Side-chain requirements of a nanobody against a Dothideomycetidae ribonucleoprotein

The target is a ribonucleoprotein from the fungal group Dothideomycetidae. Its sequence, which may cover only one domain, is: MSVAGSTKTATPTKPAAPKAPSVAPSSAAAKEDPAEAIKKLEIKTKAVNANNVARVANSQLVSADDKLHPLVSIKTGKAIDKFPSTPKDVSKLSVTVVDAILNTLEADRTGKEDDKRERLRIQIGLKPNPA

The modelled site spans helices and loops, mixing small side chains with charged ones. The binder is a 122-residue nanobody with the starting sequence: EVQLVESGGGLVQPGGSLRLSCAASGFTSDIVLMGWFRQAPGQEREFVALIFLDSGNADYEDSAKGRFTISRDNAKNTVYLQMNSLKPEDTGVYFCAAAEDNGFSAEGYDYWGQGTQVTVSS

Numbering runs sequentially along each chain rather than by an antibody scheme. All structures are computed, and each substitution's effect is inferred from a prediction model's scoring of the interface, not measured.

The first step changes the binder's leucine 50 to aspartate, in CDR2, and predicted binding is reduced. Leu50 only grazes target Thr96, yet the model cannot place the aspartate variant reliably. The leucine may matter more for supporting the binder's own surface, a role a charged group would fill poorly.

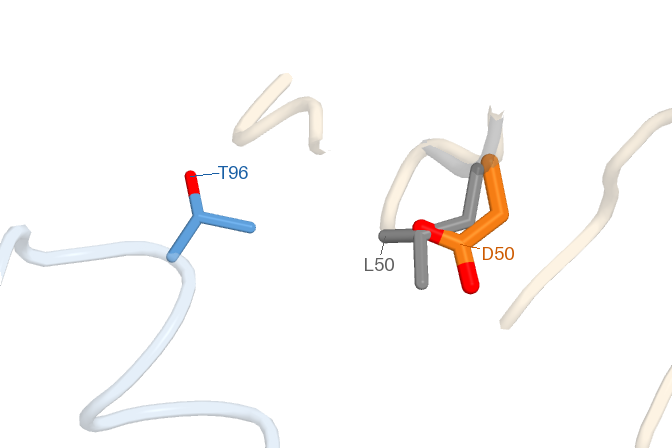
Leucine 50 (gray) to aspartate (orange), overlaid on the earlier pose, with target Thr96 (blue). The close-ups each come from a single predicted structure, whose polar contacts are dashed; a bond that most other predictions lack is treated as absent in the text.

Changing phenylalanine 52 to tyrosine, also in CDR2, is predicted to impair binding. The phenyl ring rests against target Thr96, Asp99, Ala100, Asn103 and Arg109, whereas the variant finds no dependable position. So closely surrounded a ring may have no room for a hydroxyl.

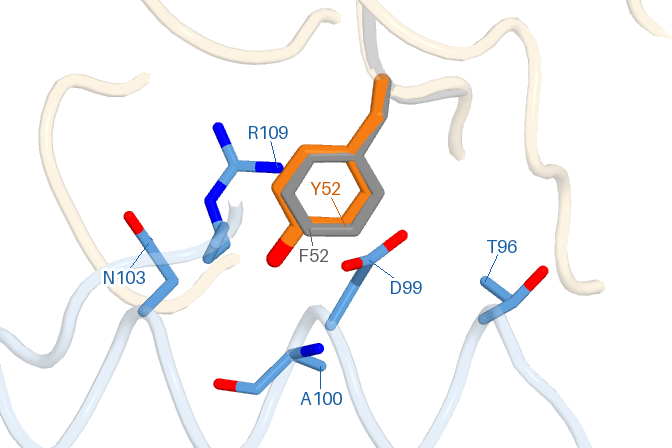
Phenylalanine 52 to tyrosine, overlaid on the earlier pose, with target Thr96, Asp99, Ala100, Asn103 and Arg109.

In the same loop, aspartate 54 to glutamate is inferior by the score. Asp54 forms a salt bridge with target Arg109; with glutamate, the binder's placement becomes uncertain. Since the charge is conserved, the extra methylene probably spoils the geometry.

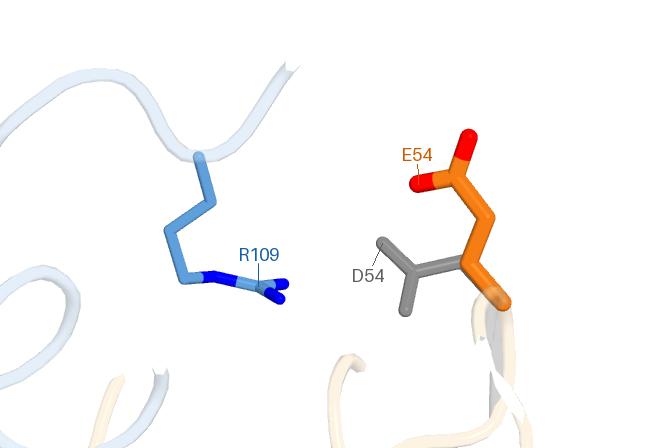
Aspartate 54 to glutamate, overlaid on the earlier pose, with target Arg109.

In CDR3, aspartate 101 to leucine makes the modelled interaction much weaker. Asp101 lies against target Lys75 and makes a backbone hydrogen bond with Asn103, but also sits near the like charge of Glu106. Leucine removes that possible repulsion yet gives no convincing complex, suggesting that this polar setting disfavors a hydrophobic group.

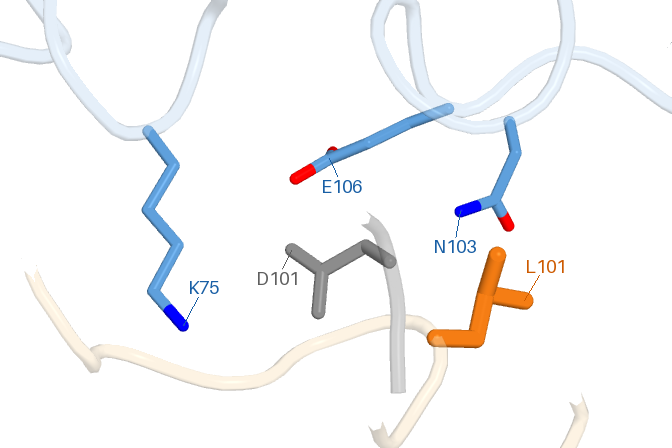
Aspartate 101 to leucine, overlaid on the earlier pose, with target Lys75, Asn103 and Glu106.

Changing phenylalanine 104 to tryptophan, also in CDR3, is predicted to improve binding. Phe104 contacts target Lys82 and Ala100. Tryptophan keeps both, extends to Asp81 and Val97, and adds a backbone hydrogen bond with Asp81. The binder shifts, and its Asp101 loses the backbone bond with target Asn103, but the broader coverage of the indole ring appears to outweigh this. The variant replaces the starting design as the running best.

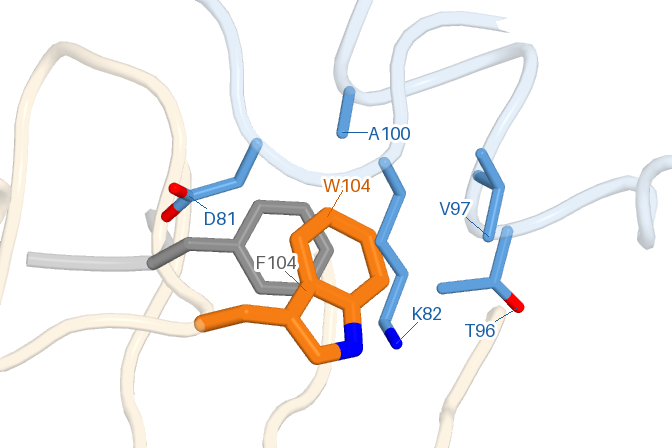
Phenylalanine 104 to tryptophan, with target Asp81, Lys82, Thr96, Val97 and Ala100.

The next step, asparagine 57 to aspartate in CDR2, leaves the design less likely to bind, by the model. Asn57 leans on target Thr96 and hydrogen-bonds to Asp99. Aspartate has nearly the same shape but lacks the amide's hydrogen-bond donor and sets a negative charge beside Asp99, probably turning attraction into repulsion.

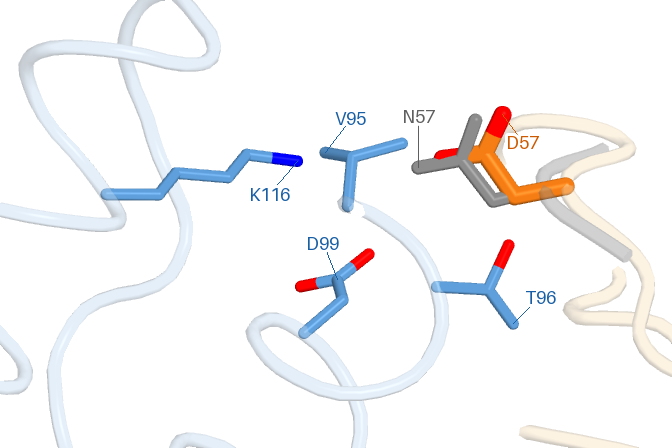
Asparagine 57 to aspartate, with target Val95, Thr96, Asp99 and Lys116.

With tryptophan 104 to glutamate, predicted binding is greatly reduced. The ring's contacts with target Asp81, Lys82, Val97 and Ala100 give way to an unresolved arrangement. Glutamate offers little nonpolar surface and may also be repelled by Asp81.

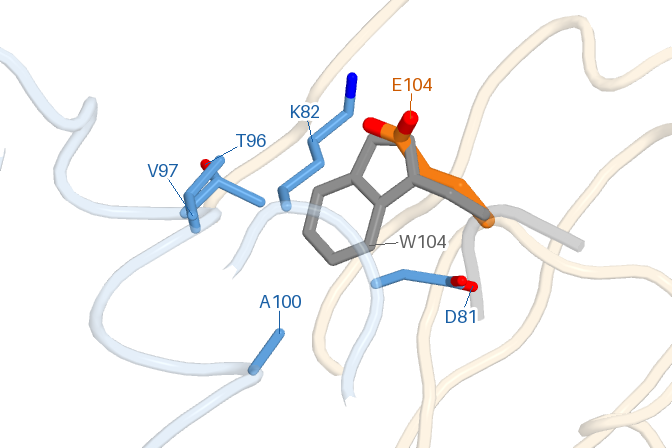
Tryptophan 104 to glutamate, overlaid on the earlier pose, with target Asp81, Lys82, Val97 and Ala100.

Changing serine 105 to isoleucine, in CDR3, leaves predicted binding essentially unchanged. Either residue merely brushes target Asp81. The binder's Asp101 regains its backbone bond with target Asn103 while Trp104 loses its own with Asp81, changes that may offset each other. Serine is kept.

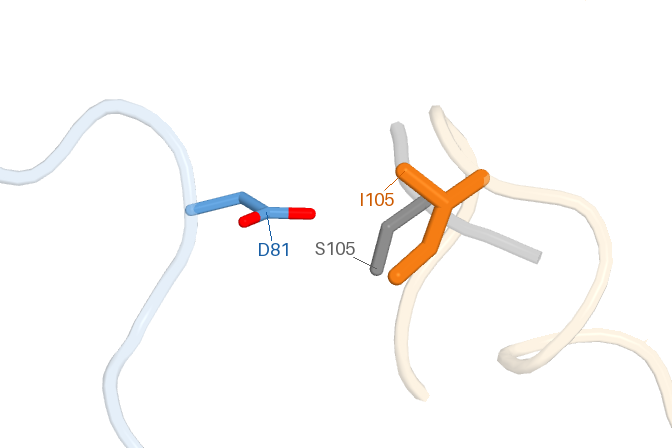
Serine 105 to isoleucine, with target Asp81.

Phenylalanine 52 to asparagine weakens the modelled interaction. In place of the ring's broad packing, the small amide only skims target Asp99 and Arg109, and the binder's Glu100 loses a backbone hydrogen bond with target Asn103. Together with the tyrosine result, this suggests a preference for a wholly nonpolar ring.

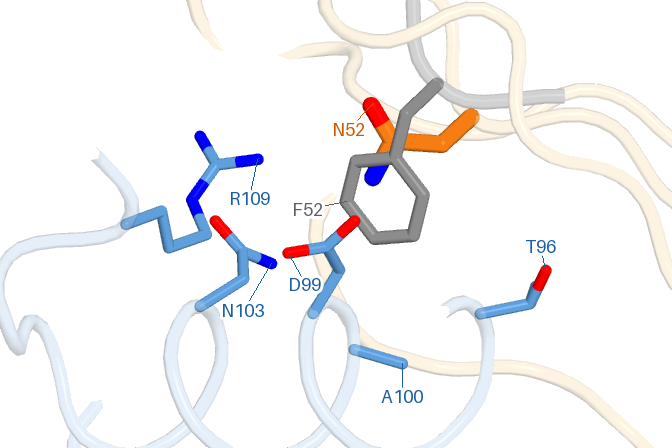
Phenylalanine 52 to asparagine, with target Thr96, Asp99, Ala100, Asn103 and Arg109.

Serine 105 to threonine is about level with the running best by the score. Contact with target Asp81 stays marginal, and although the binder's Asp101 now meets target Thr76, this brings no evident benefit. The substitution is not retained.

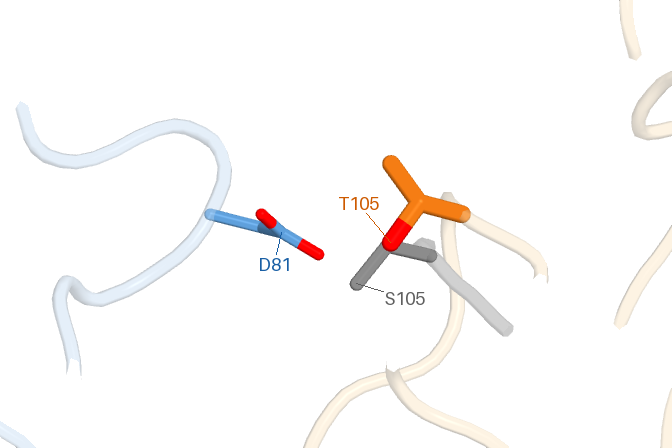
Serine 105 to threonine, with target Asp81.

Aspartate 54 to proline is predicted to impair binding severely. The charge that paired with target Arg109 is gone, and no reliable complex emerges. Proline also restricts the backbone and may distort CDR2, so the two effects cannot be separated.

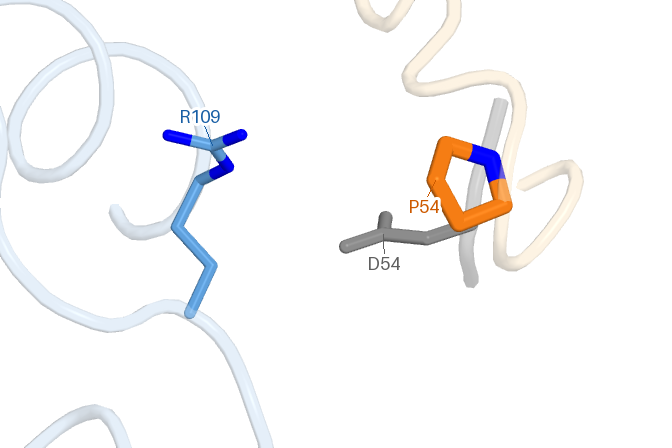
Aspartate 54 to proline, with target Arg109.

After glutamate 100 to tyrosine, in CDR3, the design is about as likely to bind as before, by the model. Both residues make the backbone hydrogen bond with target Asn103, which evidently needs neither side chain in particular. Tyrosine also lies against target Lys75, to no clear advantage, and glutamate stays.

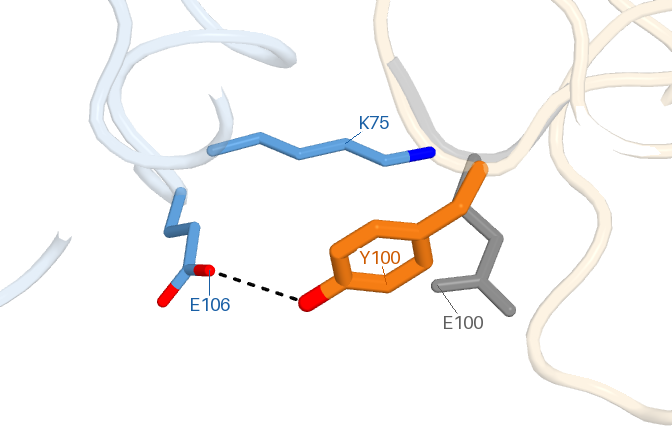
Glutamate 100 to tyrosine, the earlier binder overlaid on the new pose, with target Lys75 and Glu106.

Asparagine 102 to arginine, in the same loop, leaves the modelled interaction much as it was. Asn102 presses against target Asp81, whereas arginine makes only glancing contact with Lys78, Ala79 and Asp81, forming no salt bridge despite its charge. The binder's Asp101 again reaches target Thr76, and the running best stands.

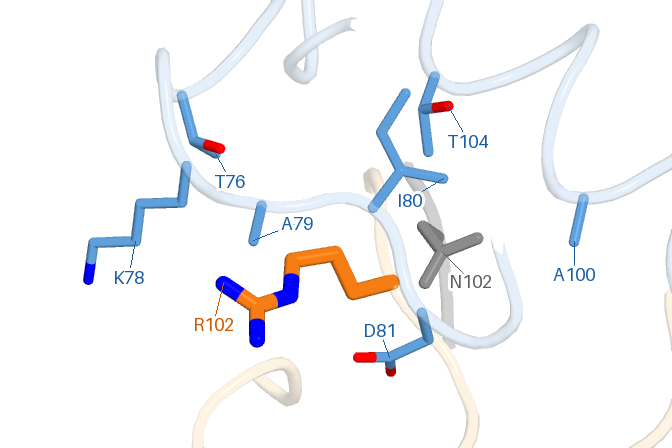
Asparagine 102 to arginine, with nearby target residues including Thr76, Lys78, Ala79 and Asp81.

Tryptophan 104 to glutamine is far inferior by the score. Without the indole spanning target Asp81, Lys82, Val97 and Ala100, the model cannot settle on a placement. Because neutral glutamine fares badly too, loss of the ring is a likelier explanation for the glutamate result than charge alone.

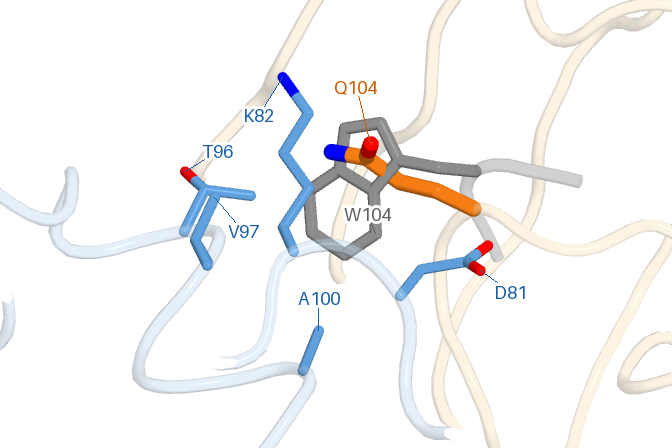
Tryptophan 104 to glutamine, with target Asp81, Lys82, Thr96, Val97 and Ala100.

Aspartate 54 to glutamate, now made in the design carrying Trp104, sharply reduces predicted binding. Once more, a complex with a salt bridge to target Arg109 is replaced by an uncertain one. The preference for the shorter acid thus persists after the binder's shift.

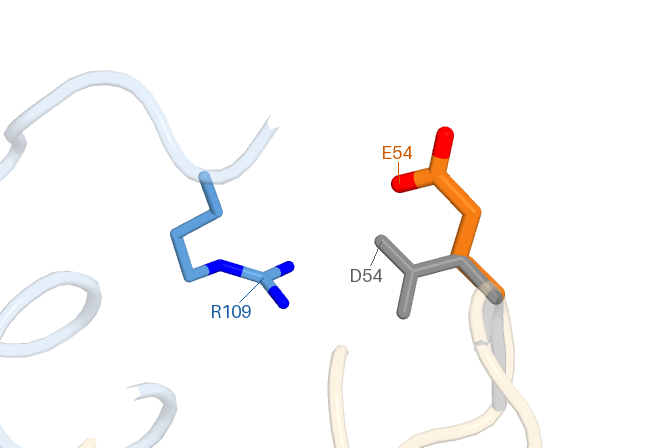
Aspartate 54 to glutamate, overlaid on the earlier pose, with target Arg109.

Serine 105 to methionine makes no appreciable difference to predicted binding and is not kept. Like serine, isoleucine and threonine, methionine scarcely reaches target Asp81, consistent with a position on the rim of the interface.

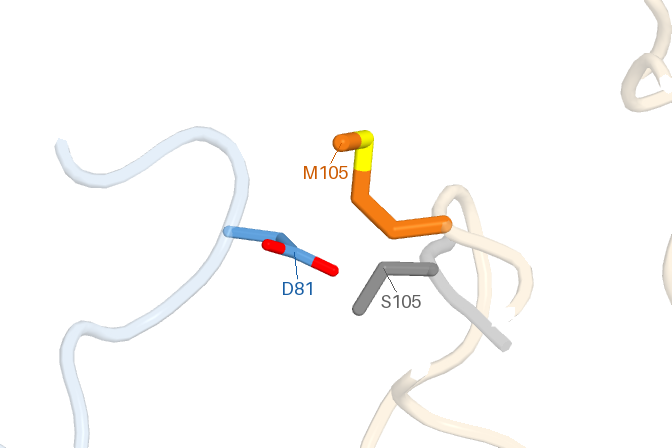
Serine 105 to methionine, with target Asp81.

With asparagine 102 to glycine, the modelled interaction gets stronger. Asparagine rested on target Asp81, while glycine has no consistent target contact, so direct contacts do not explain the gain. Glycine's small size or backbone freedom may let CDR3 seat more comfortably, which arginine would not allow. The substitution is carried forward.

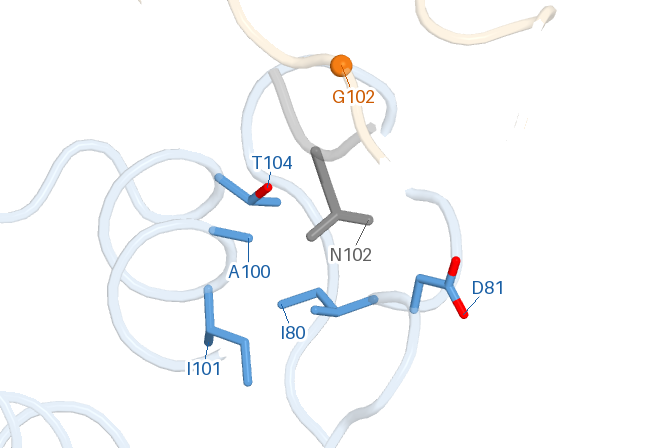
Asparagine 102 to glycine, with target Ile80, Asp81, Ala100, Ile101 and Thr104.

The best design overall combines Trp104 and Gly102. It is far superior to the start by the score, although its interface is predicted with only moderate confidence. Its sequence is: EVQLVESGGGLVQPGGSLRLSCAASGFTSDIVLMGWFRQAPGQEREFVALIFLDSGNADYEDSAKGRFTISRDNAKNTVYLQMNSLKPEDTGVYFCAAAEDGGWSAEGYDYWGQGTQVTVSS

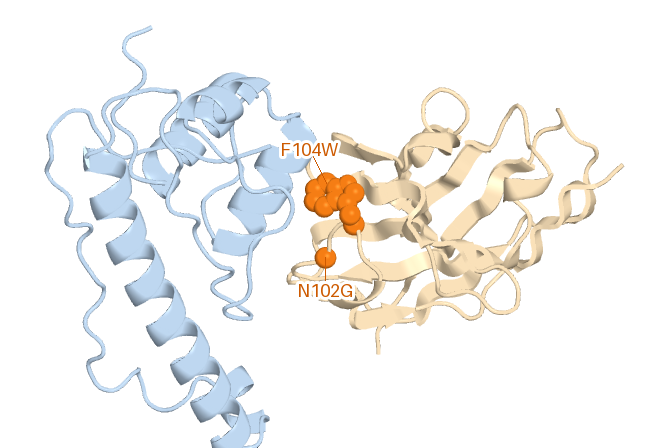
The final complex, with the target pale blue, the binder pale orange and the substitutions at positions 102 and 104 as orange spheres.

The predictions favor a binder that sets two aromatic rings against the target helix around Ala100: phenylalanine at position 52, and tryptophan at 104, which also reaches the target loop at Asp81 and Lys82. Polar partners surround them. In CDR2, Asp54 pairs with target Arg109, Ser55 and Asn57 hydrogen-bond to target Asp99, and residues 57 to 59 hold target Thr96. In CDR3, Asp101 hydrogen-bonds to target Ser73 and Thr104, while Glu107 and Asp110, neither of them varied, form salt bridges with target Lys78 and Lys75 respectively.

The model prefers glycine at binder position 102 and is indifferent to the substitutions tried at 100 and 105. It disfavors replacing either ring with a smaller polar side chain, adding a hydroxyl to Phe52, lengthening Asp54 or exchanging it for proline, introducing aspartate at 50 or 57, and placing leucine at 101.